# Side-chain swaps in a minibinder against a Devosia Knr4/Smi1-like protein

Target, a Knr4/Smi1-like domain-containing protein from an unclassified Devosia (possibly a single domain): MVTFFDPGPELDGAGGQRLERALGHALPGDYGAFLRSHNGGRPEPCYVPIPDFPGGIVDVQVLLGWGAKPQSSDIRWALPEVRARFPDDTLLPIAWDSSGNLFVLRFDDGRATAVEYADLLARPAEFHFVALSFTAFVNSLRSVPYS

Starting minibinder, 73 residues: MDKRYEEFREKLRRLLKKNPGLSEEEYEIIFLKLKADFNDKVHYENDLSPDAAKKIHMKLYDIFKEVLKEVLQ

Co-folded model of the target and the binder:
């Protein structure tokens, strides 16, 4: 079971509509439900396997929310930045990790197709598959041992 | 922040010495865990951003390489 610490402010219907208008697409139902129930936060456990990424695992430092504090946790701040960086893609930033890289929902033809990890330190930036849905992404969160 | 970096260094040194003979991948997992804990404490007290996390990552990674070299000789 994943616990979300420091959730964002309660998201009303107007806020959800503003996000969808800003995005240009409807949200997938599972991600929309997360925003209504938590609207961001710090997950525990927070480690996610990414098999095709070096080391095979990263963390989720913060899940973003609409109108969340601080500004760096706010989708309103993150979405324009991602669009400017990746103008040929349709991406919704949903989280960032302890290296300052991003997790995004990828959209194709108005539908979310995957959660991906954007390695912004790579040149050019590289995207790595994480999960087929936000729910699958959350369900993949786990602890890691010290060895 | 200087105190936090020294605490990270000491905890890392302790964990690497406690866990000898690990693979490079396993050392990276130890680093990831300590970095996540470091950033979690910073975020709890301050407004941590992705840009700040990147800068911290670079500093912590330098420390990680230094300590790893010390321990592995």
């Amino acid at each position: 079971m994943v616990t979300f610490f420091d959730p964002g402010p309660e998201l009303d219907g107007a806020g959800g509509q503003r996000l969808e208008r800003a995005l240009g697409h409807a949200l997938p139902g599972d991600y929309g439900a997360f925003l209504r129930s938590h609207n961001g936060g710090r997950p525990e456990p927070c480690y996610v396997p990414i098999p095709d990424f070096p080391g095979g695992i990263v963390d989720v430092q913060v899940l973003l929310g609409w109108g969340a504090k601080p500004q760096s946790s706010d989708i309103r701040w993150a979405l324009p930045e991602v669009r400017a960086r990746f103008p040929d893609d349709t991406l919704l930033p949903i989280a960032w990790d302890s290296s300052g890289n991003l997790f995004v929902l990828r959209f194709d033809d108005g539908r979310a197709t995957a959660v991906e990890y954007a390695d912004l330190l790579a040149r050019p930036a590289e995207f790595h598959f994480v999960a087929l849905s936000f729910t699958a992404f959350v369900n993949s969160l786990r602890s890691v041992p010290y060895s | 922040m200087d105190k936090r970096y020294e605490e990270f260094r000491e905890k890392l040194r302790r964990l690497l010495k406690k866990n000898p003979g690990l693979s490079e991948e396993e050392y990276e997992i130890i680093f990831l865990k300590l970095k996540a804990d470091f950033n979690d404490k910073v975020h709890y007290e301050n407004d941590l951003s992705p840009d700040a996390a990147k800068k911290i990552h670079m500093k912590l990674y330098d420390i990680f390489k230094e300590v790893l070299k010390e321990v592995l000789q």

The site spanned strands, loops and short helical stretches of the target. Binder helix 2 lay across target R42, Y47, I57 to D59, S98 and S99, and reached V144 and Y146 near the target's C-terminus. The following binder loop met target P70, S72 and W96, and helix 3 met target W77, W96, S99, G100 and L121.

All structures and outcomes here were computed, and none was measured. Each mutant was built on and compared with the running best, initially the starting design.

## 1. K35M+D47Q

K35M+D47Q was predicted to be strongly unfavorable for binding and was dropped. Binder K35, in helix 2, had rested against target S98 and hydrogen-bonded to S99. Binder D47, in the loop, had touched target P70 and hydrogen-bonded to S72. The mutant could not be placed reliably on the target. Methionine lacks lysine's hydrogen-bond donor, and glutamine changes aspartate's reach and charge, so either swap may have been responsible.

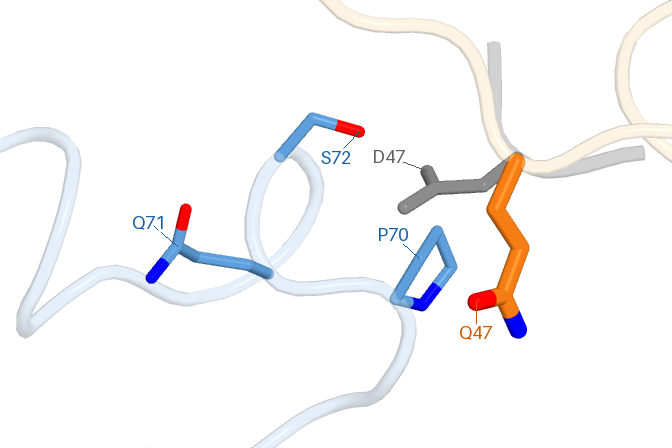
D47Q laid onto the earlier design's pose near target P70, Q71 and S72, with the old side chain gray, the new one orange and target residues blue. Here and below, any dashes link polar atoms that lie close in one sampled model; a bond that most other predictions lack is treated as absent in the text.

## 2. E26L

The takeaway for E26L was that predicted binding deteriorated sharply, and the swap was dropped. Binder E26, in helix 2, had made no persistent contact with the target, yet replacing its charged side chain with a hydrophobic one left the binder's position uncertain. The contacts did not explain this.

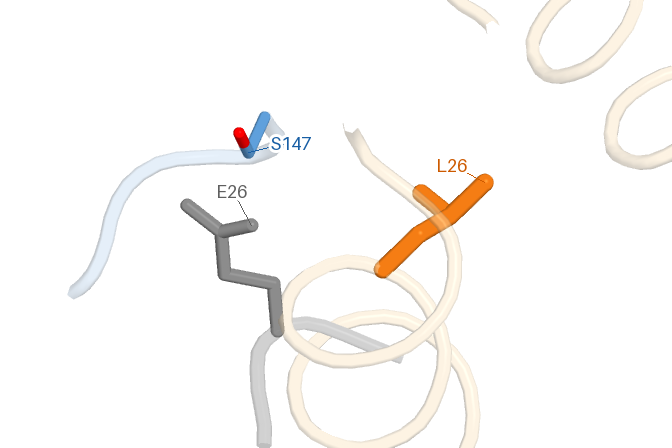
E26L laid onto the earlier design's pose, with target S147.

## 3. L22R

The predicted verdict on L22R was a large loss, and it was not kept. Binder L22, in the loop before helix 2, had no lasting target contact, and the arginine mutant gave no dependable model of the complex. The leucine may have supported the binder's own fold, but the interface offered no explanation.

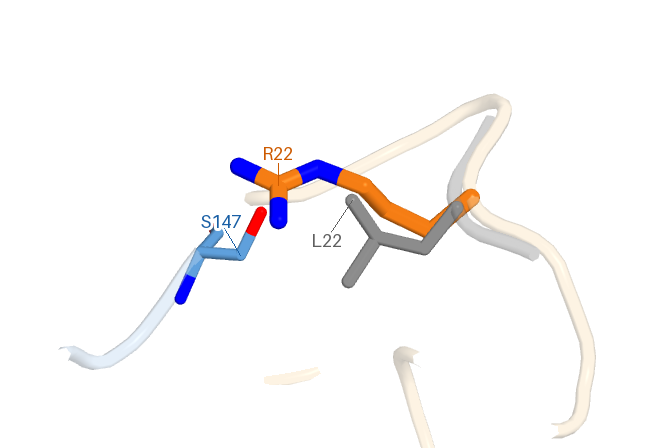
L22R laid onto the earlier design's pose, with target S147.

## 4. L15F

When L15F was introduced into the running best, predicted binding was essentially unchanged, so leucine stayed. Binder L15, in helix 1, had not engaged the target consistently, whereas the larger phenylalanine reached target Y146. Elsewhere, binder D47 gained a hydrogen bond to the backbone of target Q71, and binder L48 lost contact with target W96. The new aromatic contact brought no net benefit.

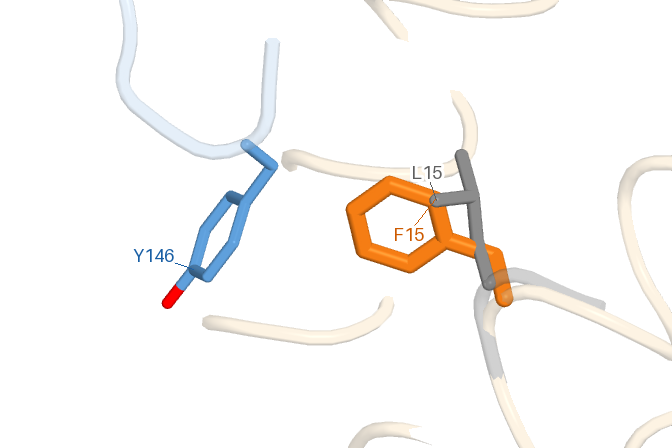
Close-up of L15F with target Y146.

## 5. K33L

K33L was computed to be highly unfavorable for binding and was discarded. Binder K33, in helix 2, had lain against target V144, and with leucine the binding mode was no longer well defined. A hydrophobic neighbor was evidently not enough to make leucine suitable. Lysine's long chain and charged tip may both matter beside the target's C-terminal loop.

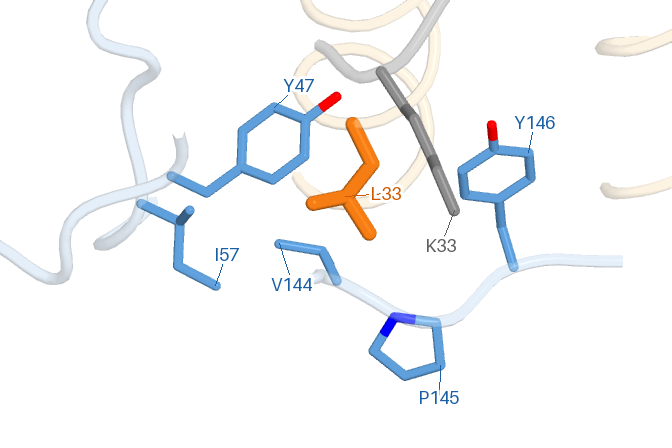
Close-up of K33L with target Y47, I57, V144, P145 and Y146.

## 6. P50A

With P50A, modelled binding deteriorated greatly, and proline was retained. Binder P50, at the start of helix 3, had nestled against target W77, W96 and G100. The alanine mutant had no trustworthy placement. Proline rings stack well against tryptophan and also restrain the backbone, so alanine probably gave up both contact surface and rigidity.

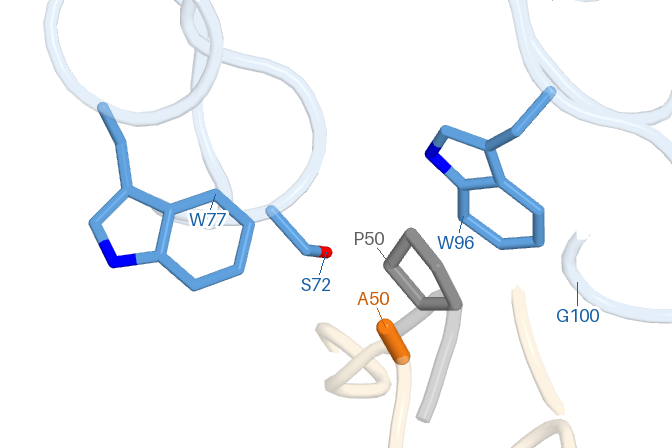
P50A laid onto the earlier design's pose, with target S72, W77, W96 and G100.

## 7. D40W+K54R

The verdict on D40W+K54R was a predicted gain, and this mutant became the running best. In binder helix 2, D40 had formed a salt bridge with target R42, and W40 lay against that arginine instead. In helix 3, binder R54 kept the contact that K54 had made with target L121. An indole ring can offer arginine a broad, electron-rich face, which may have made up for the lost charge pair. Neither swap was tested alone, so the credit belonged to the pair.

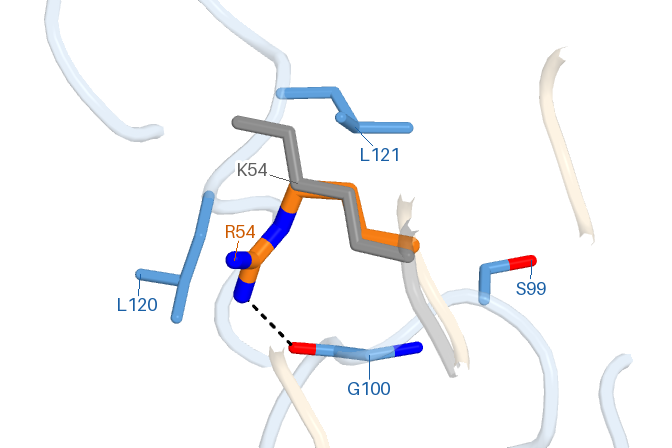
Close-up of K54R with target S99, G100, L120 and L121.

## 8. N39K

Introducing N39K into the running best weakened predicted binding, and the swap was rejected. Binder N39, in helix 2, had touched target S98 and hydrogen-bonded to its backbone, and lysine did the same. The contacts therefore did not account for the loss, although the added charge or flexibility may have been costly.

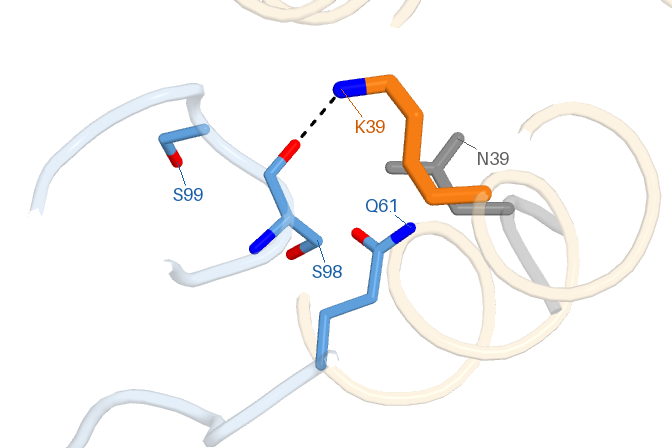
Close-up of N39K with target Q61, S98 and S99.

## 9. L48M

L48M had no appreciable predicted effect on binding and was not carried forward. Binder loop residue 48 kept its backbone hydrogen bond to target S72, but methionine lost leucine's contact with target W96. Binder Y44 gained a hydrogen bond to target D6, while binder L15 lost a contact it had by then made with target S147. The backbone at position 48 may have mattered more than the choice between these side chains.

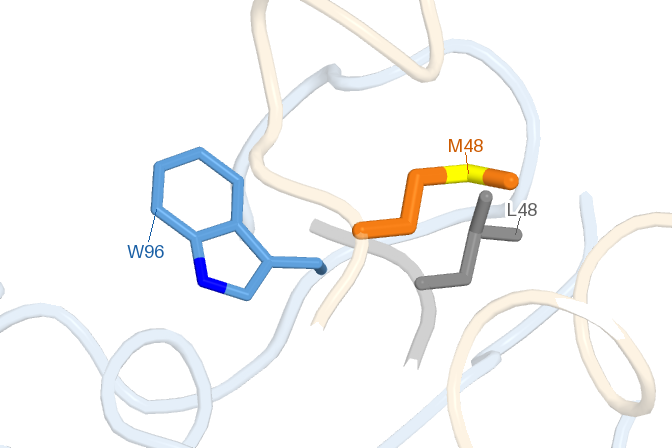
Close-up of L48M with target W96.

## 10. K35I+R54M

The takeaway for K35I+R54M was poorer predicted binding, and neither swap was kept. Binder I35 only grazed target S98 and S99, without lysine's hydrogen bond to S99. Binder M54 extended arginine's contact with target L121 to G100 and L120. Binder H57 gained a hydrogen bond to target S99, while binder N39 lost its close fit against S98. The wider hydrophobic contact may have been outweighed by losses at the serines, but this mutant could not separate the two swaps.

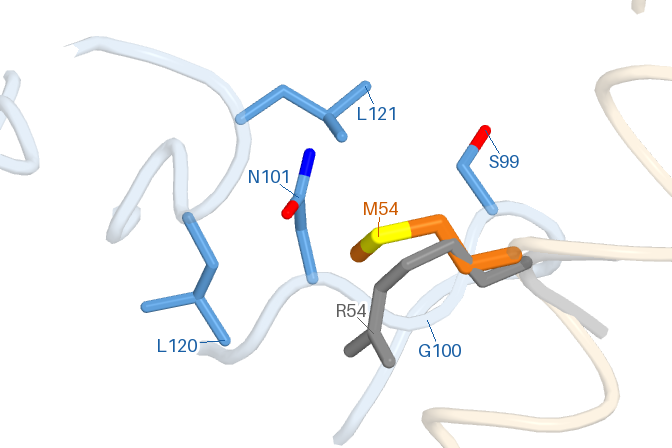
Close-up of R54M with target S99, G100, N101, L120 and L121.

## 11. K33R+A53E

K33R+A53E was judged a large loss in predicted binding and was dropped. In the running best, binder K33 touched target V144 and hydrogen-bonded to the backbone of Y146. Binder A53, in helix 3, skimmed target W96 and S98 to G100. The mutant did not settle into a credible complex. Arginine may have fitted the lysine site poorly, or glutamate may have forced bulk and charge into a narrow gap.

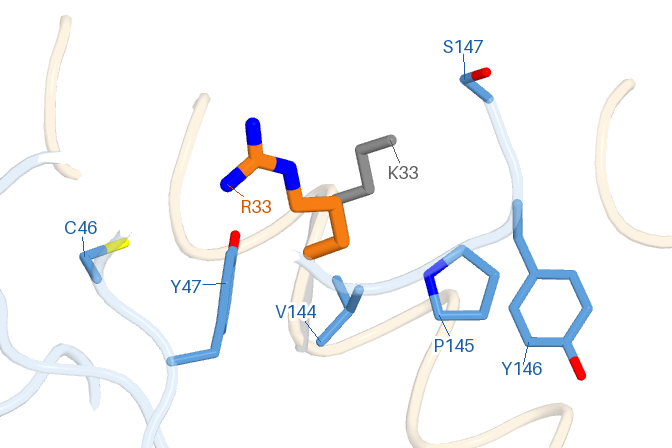
K33R laid onto the earlier design's pose, with target C46, Y47 and V144 to S147.

## 12. I29L

When I29L was introduced, modelled binding stayed about the same, and the running best stood. Both residues at this helix 2 position leaned against target V144 and Y146, although binder K18 lost a hydrogen bond to the backbone of target S147. The patch appeared to accept either shape of aliphatic side chain.

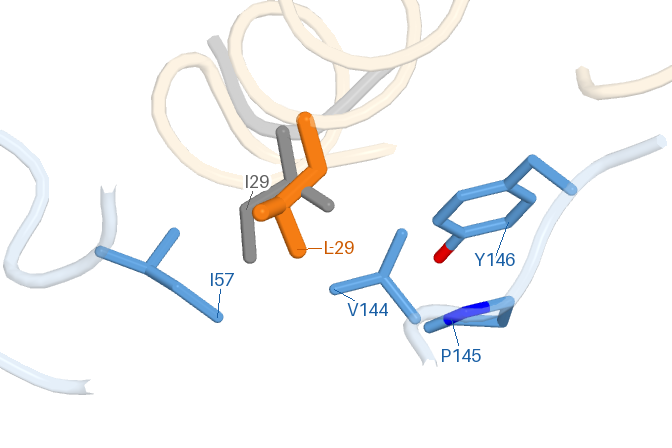
Close-up of I29L with target I57, V144, P145 and Y146.

## 13. L15F

L15F, now on the D40W+K54R background, had essentially no predicted effect and was again set aside. Binder L15 already touched target S147, and phenylalanine simply kept that contact. Extra bulk at this edge of the interface thus seemed of little use in either background.

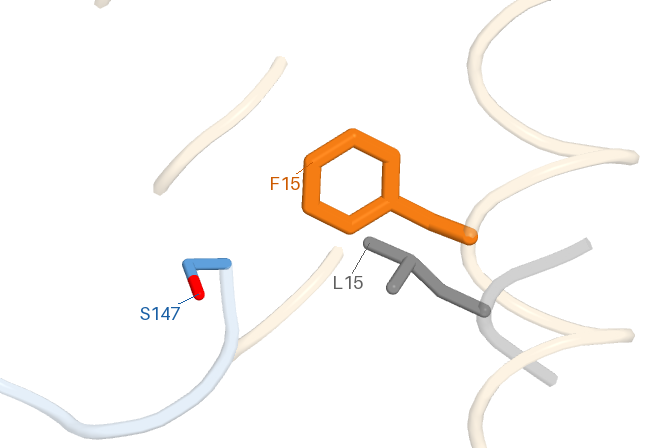
Close-up of L15F with target S147.

## 14. K18M

With K18M, predicted binding held steady, and lysine was retained. Binder K18, in helix 1, had hydrogen-bonded to the backbone of target S147, whereas methionine made no sustained target contact. Binder H57 gained a hydrogen bond to target S99. The bond to the target's last residue was probably dispensable or offset, consistent with its loss in the I29L mutant.

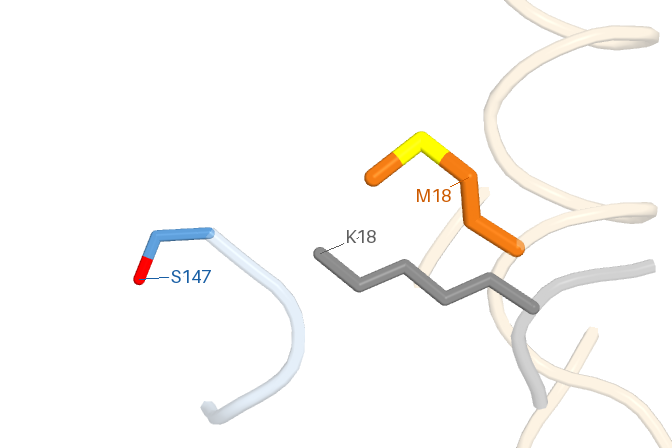
Close-up of K18M with target S147.

## 15. N39Q

The computed verdict on N39Q was a gain in binding, and it joined D40W+K54R in the running best. Binder Q39 preserved asparagine's contact with target S98 and the hydrogen bond to its backbone. Binder H57 gained a hydrogen bond to target S99, and binder L15 lost contact with S147. The H57 bond had also appeared in mutants that did not improve, so it was an incomplete explanation. A longer amide may have reached S98 more comfortably, without the charge that lysine had brought.

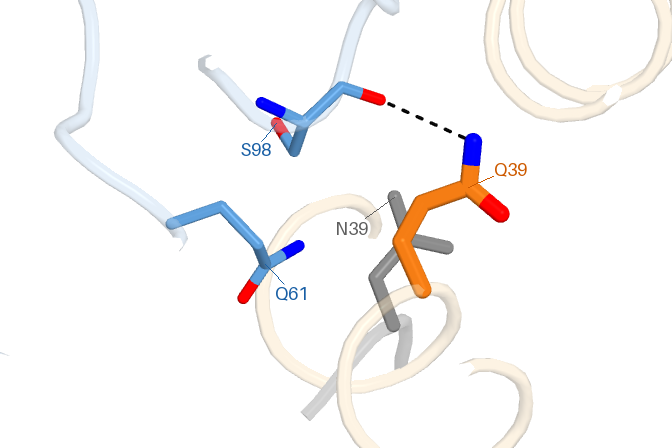
Close-up of N39Q with target Q61 and S98.

## 16. K35I

Introduced alone into the running best, K35I weakened predicted binding and was rejected. Isoleucine still touched target S98 but could not replace lysine's hydrogen bond to S99. Binder H57 also lost its bond to S99, while binder A36 gained contact with target Y47. Every mutant with a nonpolar residue at binder position 35 had fared worse, and this single swap supported the inference that the serines favor a polar partner.

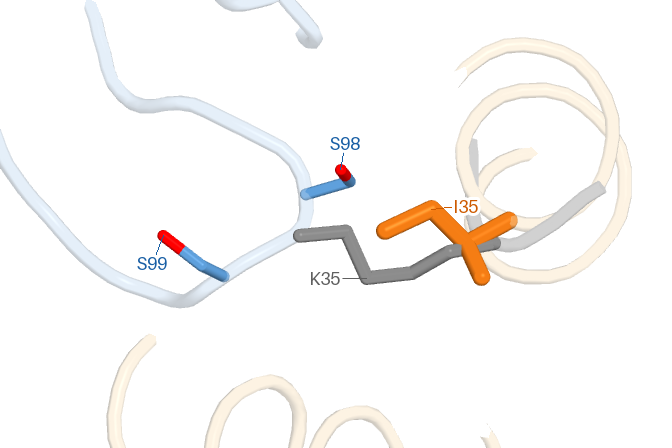
Close-up of K35I with target S98 and S99.

## 17. S49F

S49F was predicted to be favorable for binding and was carried forward. Binder S49, in the loop before helix 3, had only brushed target S72. Phenylalanine lay against target Q71, S72 and W77. Its ring probably covered surface that serine had left open, extending the contact that neighboring binder P50 made with target W77.

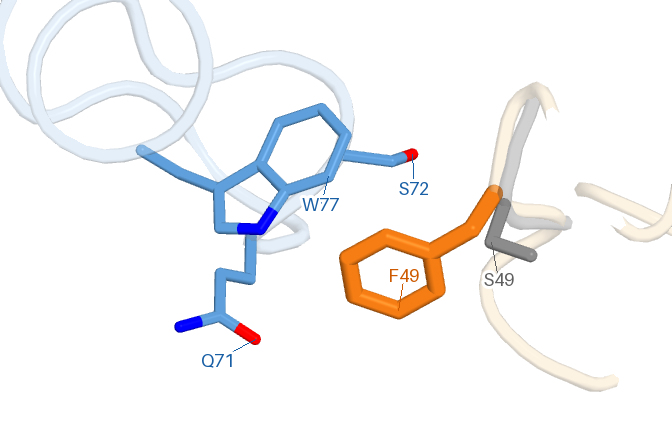
Close-up of S49F with target Q71, S72 and W77.

## Final design

The best design overall carried N39Q+D40W+S49F+K54R. Its predicted binding was far better than that of the starting design, and its interface was modelled with confidence.

Final sequence: MDKRYEEFREKLRRLLKKNPGLSEEEYEIIFLKLKADFQWKVHYENDLFPDAARKIHMKLYDIFKEVLKEVLQ

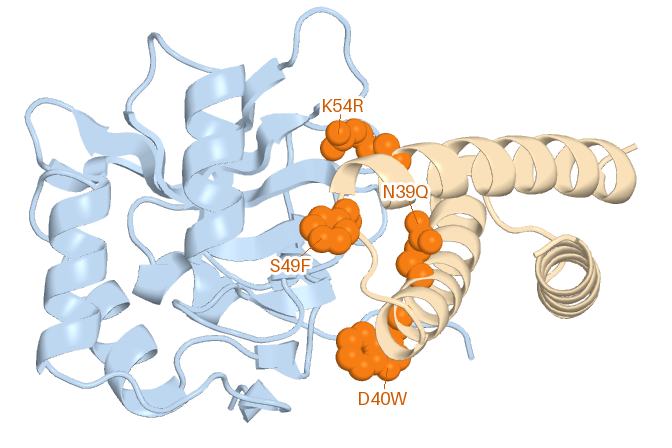
The final complex, with the target pale blue, the binder pale orange and side chains that differ from the start as orange spheres.

## What the predictions favor against this target

Around target W77 and W96, the predictions favored rings: proline at binder position 50 and phenylalanine at 49. Beside them, binder D47 and the backbone of L48 supplied hydrogen bonds to the target's Q71–S72 segment. At target S98 and S99, they favored long polar side chains, with lysine at binder position 35 and neutral glutamine at 39, accompanied by H57.

At the target's C-terminal loop, they favored lysine at binder position 33 and accepted isoleucine or leucine at 29. Tryptophan at 40, against target R42, and arginine at 54, against target G100, L120 and L121, were supported only as a pair. Binder L32 lay against target Y47 and I57 to D59 in both the starting and final designs but was never varied.

The predictions argued against nonpolar residues at binder position 35, leucine at 33, lysine at 39, alanine at 50, and the combinations K33R+A53E and K35M+D47Q. The swaps tried in helix 1 offered no predicted gain. They also favored leaving binder L22 and E26 in place: neither had a stable target contact at first, yet the swap tried at each was very costly, and both touched target Y146 in the final model.